# Reading a Nanobody Interface on CutA, Round by Round

## The target and its site

Our target was CutA, the periplasmic divalent cation tolerance protein, here from Cytophagales. The binder was a nanobody, a single antibody domain that reaches its target mainly through three loops, CDR1, CDR2 and CDR3.

Target, CutA: MVLIYVSLQKDAQASDVAELLLKSRLANHINIIHNIECMVYENDQITRSSETILLIKTKALLYKQIEEKLLNLQLQPAPKIFSAPMTQIEADYHDYLLKDTIKV

Starting nanobody: QVQLVESGGGLVQPGGSLRLSCAASGFPVDYLFHNWYRQVPGQGLEWVTSIFGHSNPYYADSVKGRFTVSRDNPKSTVSLQMNSLKPEDTGVYYCMAFDFDPDGPDHWGQGTQVTVSS

The predicted pose of the binder on its target:
Amino acid sequence: MVLIYVSLQKDAQASDVAELLLKSRLANHINIIHNIECMVYENDQITRSSETILLIKTKALLYKQIEEKLLNLQLQPAPKIFSAPMTQIEADYHDYLLKDTIKV
Amino acid sequence: QVQLVESGGGLVQPGGSLRLSCAASGFPVDYLFHNWYRQVPGQGLEWVTSIFGHSNPYYADSVKGRFTVSRDNPKSTVSLQMNSLKPEDTGVYYCMAFDFDPDGPDHWGQGTQVTVSS
């Protein structure tokens, strides 16, 4: 199981991206976190912006398909994507997250 | 069988307008994810615009403000309105749709020629 973190610059796209992944059965549960403040150091100053985050909890073997699908959407700017392993998951939640996802 | 058919290409003078259509069949309308690409002479395939879900369409920088994509779900069509056309817009325009099946093929139309010339 992995947690996939997707950062989108355009909040209005988040629900449609989540719907694509859910309807494709690449995941059954996606959290959308709106209006995340992003602060970066660049050009000798701190800049501020807003981001929207998708948290995708699914099978590790589906990461590459999710990455490819997201990149093929031609989102502008391109989404920032990474995953982290879910090392411990409560048993009923684990079974829930796997339900109705693509068998691999 | 999924089919995409483009229409509406032709010859137009610089500054003119054209409206392309992409008719889809064999796809559930609710799952339609449409892209327009173009093949410009001497260049490779270039992404032009996308429309999917209920989000606003998004565009390549080269066409922003001149091109507008829209979808008519009852008619299973996607239209590309091209205004203020330039010679650089000359090429073959293809519509493409993603399959929701992650292992399914992308679906491409046959293309329609757009020529912008005086």

Residues are numbered sequentially along each chain as shown, not by an antibody scheme. The structures were modelled, and every gain, loss or null result below is a computed estimate, not a measurement.

The starting nanobody sat over a target helix running from Ala12 to Lys23, and beside it a second strip, Leu73 to Gln76. That gave it a mixed surface: acids at Asp16 and Glu19, a base at Lys23, greasy patches at Leu20 and Leu73, and polar edges. In CDR2, the binder's Phe52 lay on the target's Asp16, Val17 and Leu73, while Tyr58 covered Leu73, Gln74 and Leu75. In CDR3, Phe100 rested against Leu20 and Lys23.

In each round, one to three mutations were made in the best design so far, which I'll call the parent. Before I give each outcome, try to guess it.

## The Asp16 and Glu19 face

Round one combined p.Phe33Ile in CDR1 with p.Gly53Arg and p.Asn56Ser in CDR2. Together they were expected to help, and the triple mutant became the parent. Phe33 had made no lasting contact with the target, whereas Ile33 settled against Leu20 and Leu73. Gly53 had only grazed Asp16; Arg53 formed a salt bridge with Glu19. Position 56 touched nothing before or after. A positive charge facing an acidic helix probably contributed, though the three were never separated.

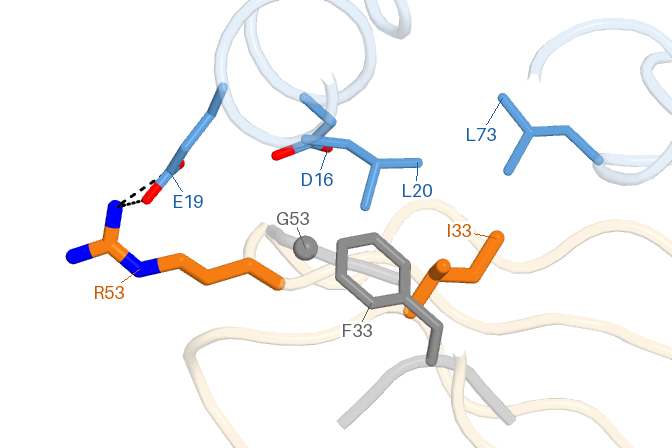
p.Phe33Ile and p.Gly53Arg near the target's Asp16, Glu19, Leu20 and Leu73, with old side chains gray, new ones orange and target residues blue. Dashes in these pictures mark polar contacts in a single prediction; the description keeps to bonds found in a majority of the models.

Round two paired p.Ser56Arg in CDR2 with p.Phe98Val in CDR3. This pair was expected to hurt badly, so the parent stayed. Ser56 still had no target contact, while Phe98 lay on the target's Asn72 and Leu73. The variant gave no binding arrangement that could be trusted, so there were no new contacts to read. Valine's smaller surface may have covered Leu73 less well, but the arginine could equally be to blame.

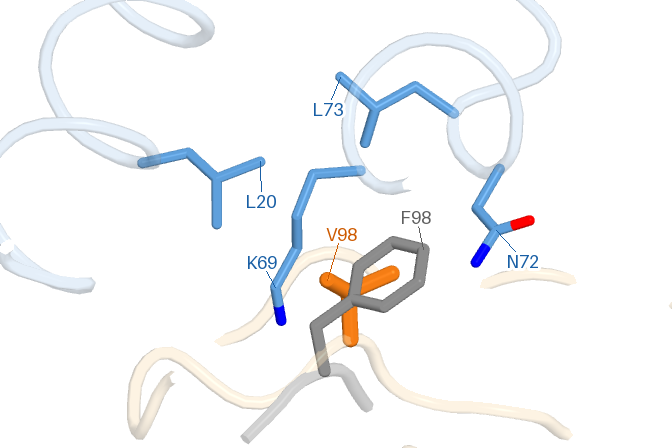
p.Phe98Val, with the target's Leu20, Lys69, Asn72 and Leu73 drawn.

Round three brought p.Tyr58Asn in CDR2, with p.Phe98Leu and p.Pro102Arg in CDR3. The trio was expected to hurt badly, and the parent was kept. Tyr58 had spread over Leu73, Gln74 and Leu75, with its side chain also hydrogen-bonded to the backbone of Leu73. Pro102 had touched the target's Leu26 and Ile102, a greasy spot where arginine's charge looks out of place. With no dependable model of the variant, that remains a guess.

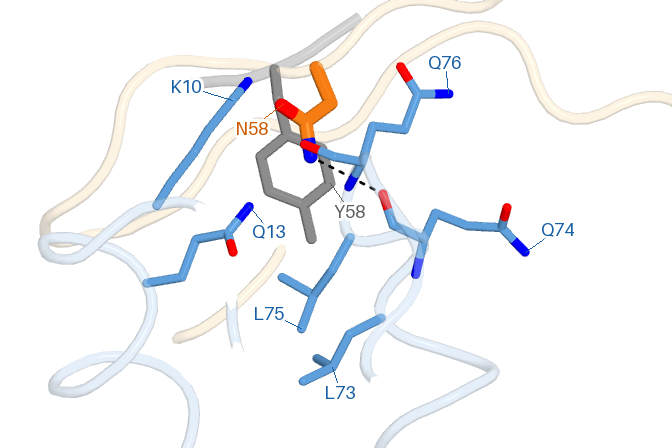
p.Tyr58Asn, with the target's Lys10, Gln13, Leu73, Gln74, Leu75 and Gln76 drawn.

Round four tested p.Phe52Tyr in CDR2 and p.Asp99Gln in CDR3. A severe loss was expected, and the parent went forward unchanged. Phe52 had been nestled among Gln13, Asp16, Val17 and Leu75, and the backbone of Asp99 had bonded to the target's Lys69. Tyrosine differs from phenylalanine by one hydroxyl, so perhaps that polar group was unwelcome there. The modelled contacts of the variant were too uncertain to settle it.

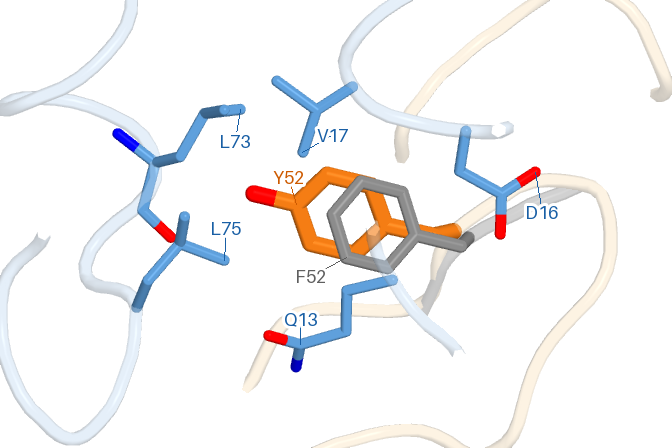
p.Phe52Tyr laid onto the earlier design's pose, with the target's Gln13, Asp16, Val17, Leu73 and Leu75 drawn.

## The Lys10 and Gln13 corner

Round five joined p.His54Ser to p.Tyr58Asn, both in CDR2. The pair was expected to help, and it became the new parent. Where the His54 side chain had bonded to Asp16, Ser54 bonded to the backbone of Ala12, and its own backbone reached Asp16. Asn58 gave up Tyr58's contacts with Leu73 to Leu75 for hydrogen bonds with Lys10 and Gln13, plus contact with Gln76. Ser56 now bonded to Gln13 as well. Small polar side chains seem to suit this polar corner. Asn58 had also been in round three's failed trio, made from the same parent, so it cannot explain that loss by itself.

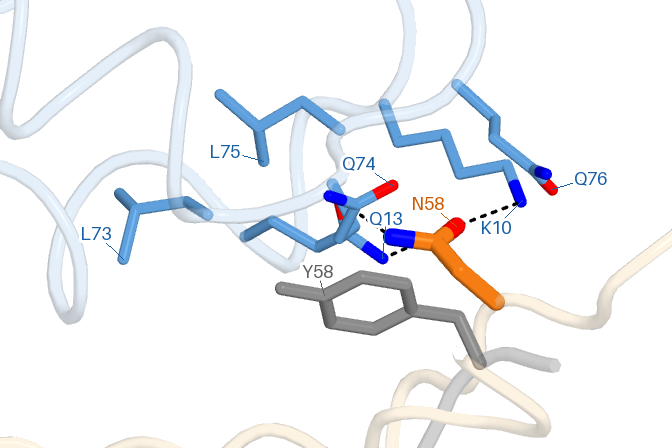
p.Tyr58Asn, with the target's Lys10, Gln13, Leu73, Gln74, Leu75 and Gln76 drawn.

Round six put p.Ser56Val in CDR2 alongside p.Asp101Thr in CDR3. It was expected to hurt a great deal, so the parent held. Val56 still touched Gln13 but lost the serine's hydrogen bond, which valine's side chain cannot make. Asp101 had only brushed Lys69, and Thr101 made no lasting contact. The missing bond at position 56 is the plainest clue, although nearby contacts shifted too.

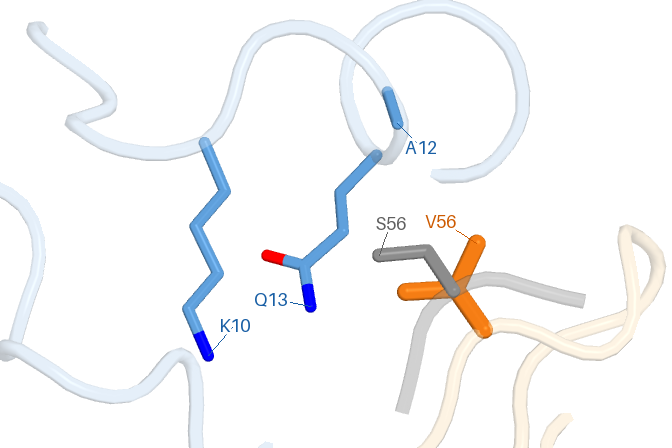
p.Ser56Val, with the target's Lys10, Ala12 and Gln13 drawn.

Round seven changed p.Asp30Ser in CDR1 and p.Pro57Thr in CDR2. Neither help nor harm was expected, and the parent was retained. Position 30 made no steady contact in either form. Position 57 kept its bond to Lys10, which makes sense because that bond comes from the binder's backbone. Phe100 moved onto Asp16 and lost its backbone bond to Ser24, apparently at no net cost.

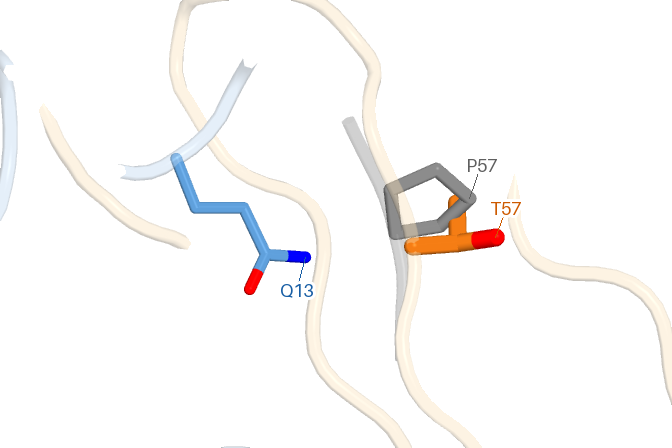
p.Pro57Thr, with the target's Gln13 drawn.

Round eight offered p.Ser56Asp in CDR2 and p.Phe100Ile in CDR3. The two were expected to hurt badly, leaving the parent in place. Ser56 had been bonded to Gln13, and Phe100 had covered Leu20 and Lys23. Isoleucine is greasy but lacks the flat aromatic ring, which may matter beside Lys23. No reliable placement emerged for the variant, and the aspartate may share the blame.

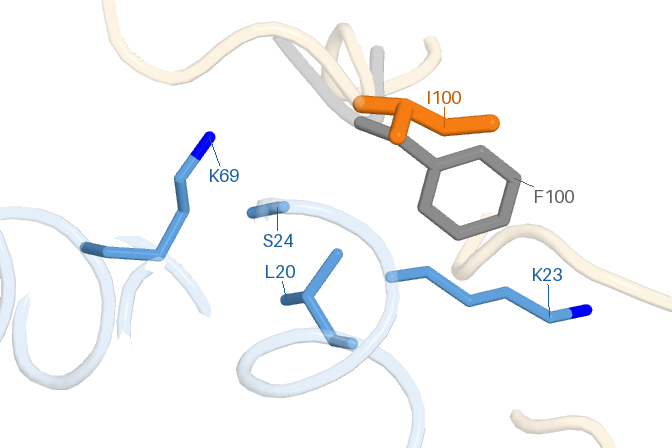
p.Phe100Ile, with the target's Leu20, Lys23, Ser24 and Lys69 drawn.

## The Leu20 and Lys23 patch

Round nine made three mutations: p.Leu32Lys and p.Ile33Glu in CDR1, and p.Asp99Met in CDR3. Heavy damage was expected, and the parent survived. Leu32 had lain against Glu19 and Leu20, and Ile33 against Leu73. A glutamate at 33 would place a charge beside a greasy leucine, a likely misfit. The model gave no firm interface for the variant, so the three effects stay tangled.

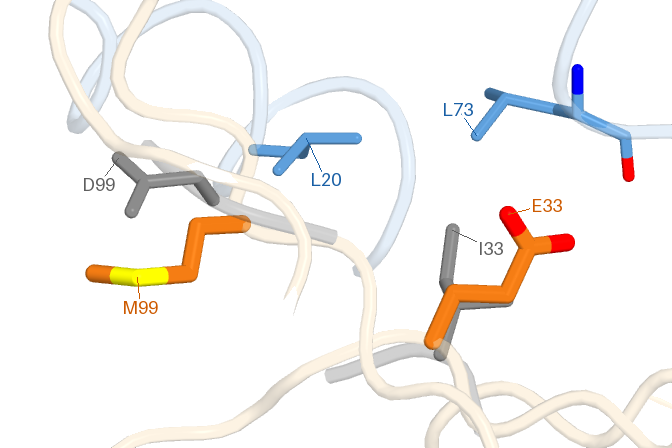
p.Ile33Glu and p.Asp99Met laid onto the earlier design's pose, with the target's Leu20 and Leu73 drawn.

Round ten grouped p.Ser54Ile and p.Pro57Ala in CDR2 with p.Phe100Leu in CDR3. This set was expected to hurt, though less drastically than many others, and the parent remained. Ile54 touched Ala12 but lost both the side-chain bond to that residue's backbone and its own backbone bond to Asp16. Ala57 kept the bond to Lys10. Leu100 held on to Lys23 and Ser24 but let go of Leu20. Swapping a polar serine for a greasy side chain probably cost something, as may the smaller residue at 100.

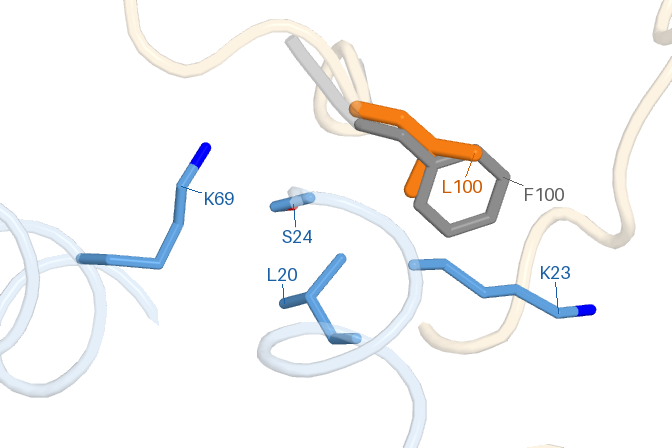
p.Phe100Leu, with the target's Leu20, Lys23, Ser24 and Lys69 drawn.

Round eleven carried p.Leu32Phe in CDR1, p.Arg53His in CDR2 and p.Phe100Leu in CDR3. Together they were expected to hurt severely, and the parent was not replaced. Phe32 lost Leu32's contacts with Glu19 and Leu20. His53 bonded to Glu19, but the backbone bond to Asp16 was gone. Leu100 again missed Leu20, and Ser56 lost Gln13. With fewer greasy contacts around Leu20, a weaker predicted fit is unsurprising, but no single mutation can be singled out.

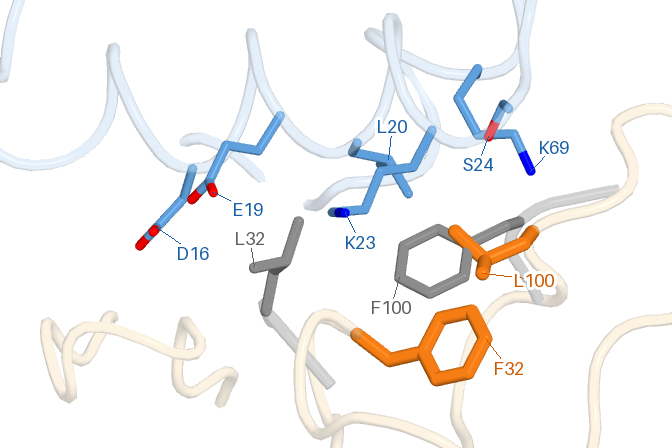
p.Phe100Leu and p.Leu32Phe, with the target's Asp16, Glu19, Leu20, Lys23, Ser24 and Lys69 drawn.

Round twelve comprised p.Asn58Gln in CDR2, with p.Asp99Ser and p.Phe100Trp in CDR3. A large loss was expected, so the parent carried on. Gln58 kept Gln76 but lost the bonds to Lys10 and Gln13. Ser99 preserved its backbone bond to Lys69. Trp100 still covered Leu20 and Lys23 but lost the backbone bond to Ser24, and Phe52 came away from Gln13 and Asp16. Glutamine has the same polar group as asparagine on a longer arm, so length may matter at 58.

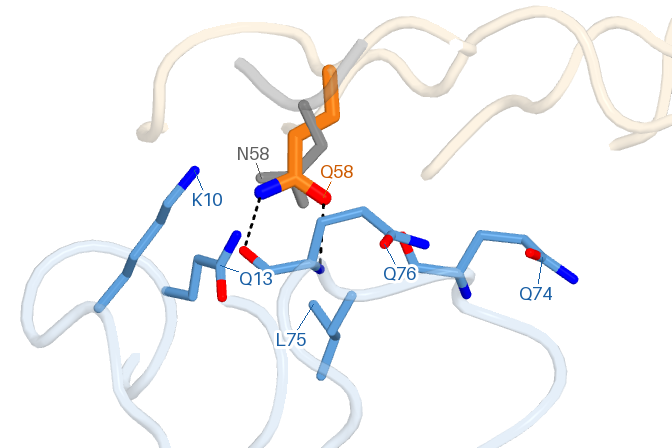
p.Asn58Gln, with the target's Lys10, Gln13, Gln74, Leu75 and Gln76 drawn.

## The helix from Ala12 to Glu19

Round thirteen set p.Ile33Leu in CDR1 beside p.Ser54Arg in CDR2. The pair was expected to hurt badly, and the parent stood. Leu33 still touched Leu73. Arg54 gained salt bridges with Asp16 and Glu19, which sounds attractive. Yet Phe52 lost Gln13 and Asp16, and Ser56 lost its bond to Gln13. The bulk of the arginine perhaps disturbed its neighbors, and added charge pairs did not rescue the prediction.

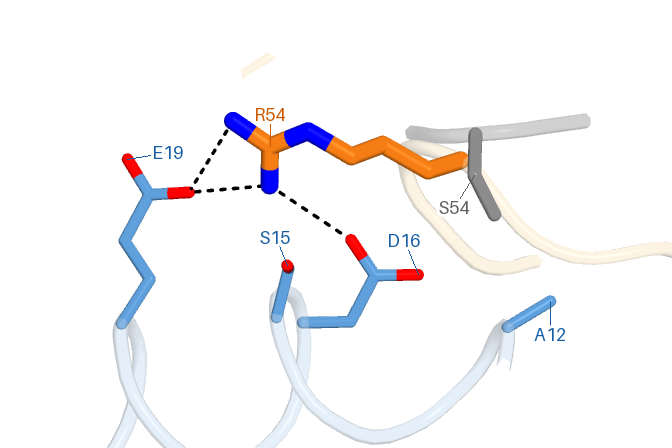
p.Ser54Arg, with the target's Ala12, Ser15, Asp16 and Glu19 drawn.

Round fourteen tried p.Asp30Ala in CDR1 and p.Phe52Ile in CDR2. It was expected to be strongly harmful, and the parent was left as it was. Asp30 had no steady contact with the target, while Phe52 touched Gln13, Asp16 and Leu75. That makes position 52 the likelier source of trouble, perhaps through the loss of its aromatic ring. The variant's own pose was too unsure to confirm this.

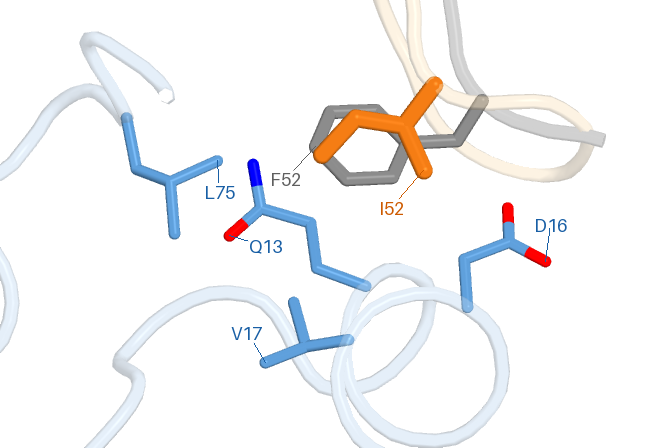
p.Phe52Ile, with the target's Gln13, Asp16, Val17 and Leu75 drawn.

Round fifteen contained p.Arg53Lys and p.Asn58Leu in CDR2 and p.Asp99Tyr in CDR3. These were expected to hurt badly, and the parent persisted. Lysine kept the positive charge at 53, but leucine could not replace Asn58's side-chain hydrogen bonds to Lys10 and Gln13. That is a plausible weakness, not a proven one, since no credible interface was modelled.

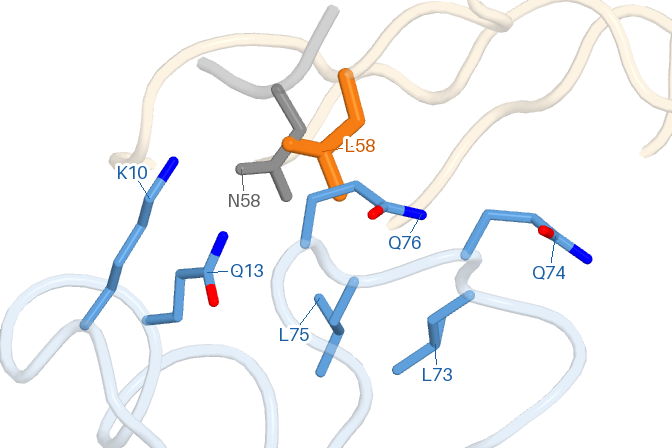
p.Asn58Leu, with the target's Lys10, Gln13, Leu73, Gln74, Leu75 and Gln76 drawn.

Round sixteen matched p.Phe52Leu in CDR2 with p.Phe100Tyr in CDR3. Serious harm was expected, and the parent endured. Phe52 had been holding Gln13, Asp16 and Leu75; Phe100 had been holding Leu20 and Lys23. Leucine is greasy but not aromatic, and tyrosine is aromatic but more polar, so either could have weakened the fit. The uncertain model could not tell them apart.

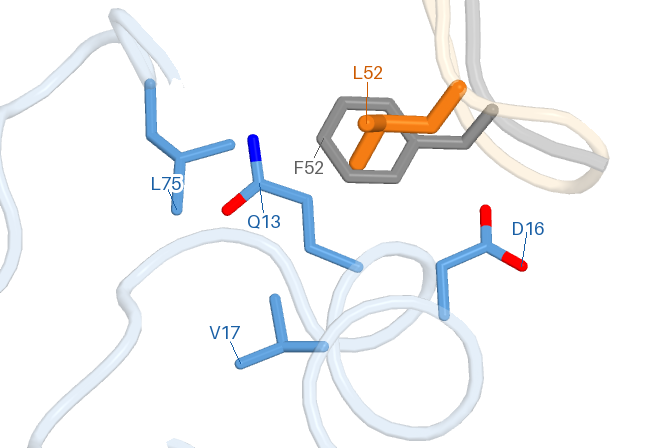
p.Phe52Leu, with the target's Gln13, Asp16, Val17 and Leu75 drawn.

## Between Leu73 and the helix

Round seventeen introduced p.Ser50Glu and p.Asn58Asp, both in CDR2. The double mutant was expected to hurt badly, and the parent was unchanged. Ser50 had made only marginal contact with Leu73 and Gln74, and Asn58 had bonded to Lys10 and Gln13. Aspartate might have appealed to Lys10, but two new negative charges were probably a burden so close to an acidic helix. No convincing pose was available to check.

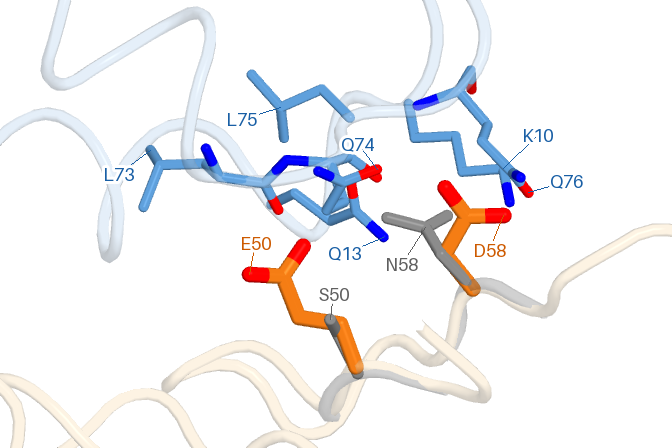
p.Asn58Asp and p.Ser50Glu laid onto the earlier design's pose, with the target's Lys10, Gln13, Leu73, Gln74, Leu75 and Gln76 drawn.

Round eighteen linked p.Phe98Leu and p.Gly104Ile, both in CDR3. The combination was expected to help, and it took over as the parent. Leu98 moved from Leu73 to Leu20, a match of greasy side chains. Phe100 gained contact with Asp16 and Glu19 but lost its backbone bond to Ser24. Ile104 touched nothing on the target, so the contacts do not explain any part it played. Leu98 had appeared in round three's losing trio too, so its company seems to matter.

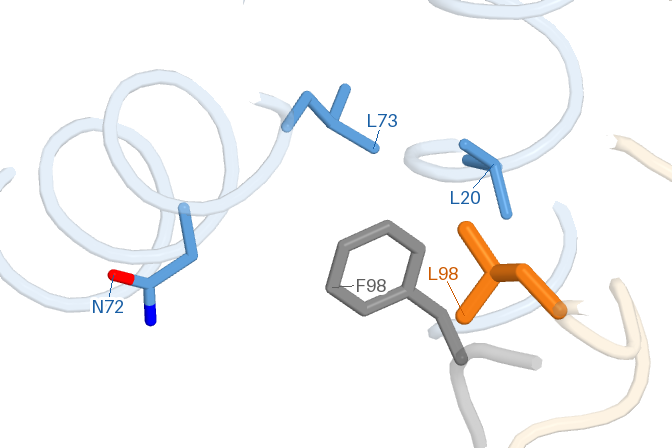
p.Phe98Leu, with the target's Leu20, Asn72 and Leu73 drawn.

Round nineteen assembled p.Phe52His and p.Pro57Leu in CDR2 with p.Phe100Asn in CDR3. It was expected to hurt badly, and the parent prevailed. Phe52 had touched Gln13, Asp16 and Leu75, and Phe100 had touched Asp16, Glu19 and Leu20. Asparagine is small and polar, a poor stand-in for phenylalanine against Leu20. As no solid pose was found, the histidine and leucine remain suspects too.

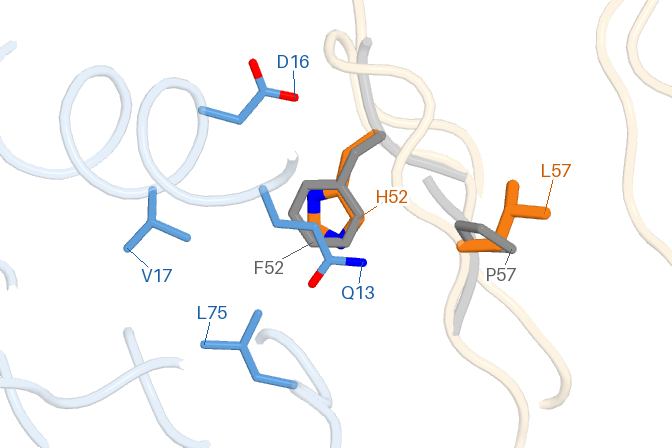
p.Phe52His and p.Pro57Leu laid onto the earlier design's pose, with the target's Gln13, Asp16, Val17 and Leu75 drawn.

## What this target wants from a binder

The best design overall was the one from round eighteen, predicted to be far better than the start.

Final nanobody: QVQLVESGGGLVQPGGSLRLSCAASGFPVDYLIHNWYRQVPGQGLEWVTSIFRSSSPNYADSVKGRFTVSRDNPKSTVSLQMNSLKPEDTGVYYCMALDFDPDIPDHWGQGTQVTVSS

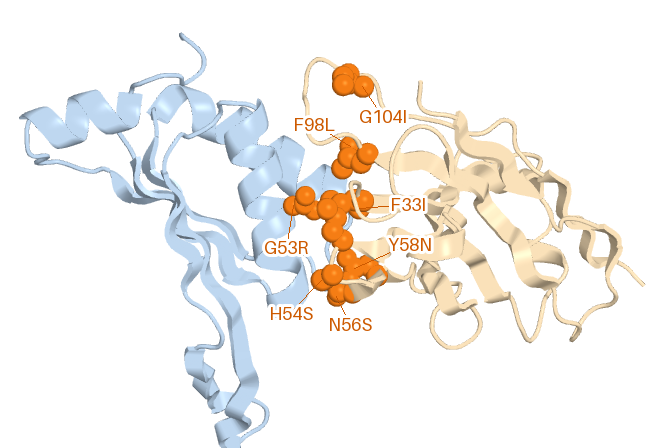
The whole final complex, target pale blue and binder pale orange, with the side chains that differ from the start as orange spheres.

The predictions favor a phenylalanine at binder position 52, over Gln13, Asp16 and Leu75. Tyrosine, isoleucine, leucine and histidine all appeared there in losing sets. They favor phenylalanine at 100 as well, against Leu20 and the helix acids; every substitute tried there lost, always in company.

Arg53 is the favored charge, modelled in the final design with salt bridges to Asp16 and Glu19. Around it, small polar side chains did best: Ser54 at Ala12, Ser56 at Gln13, and Asn58 at Lys10 and Gln13. Greasy, longer or charged replacements at these three positions all fell in losing sets.

Isoleucine at 33 and leucine at 98 are the favored greasy residues, though each arrived with partners. Position 57 looks more tolerant, since its bond to Lys10 comes from the backbone and threonine was neutral there.

What to avoid, then, is extra negative charge facing this acidic helix, bulk at position 54, and trusting a new salt bridge to make up for lost neighbors. Most mutations traveled together, so these are leanings that single-mutation tests could sharpen.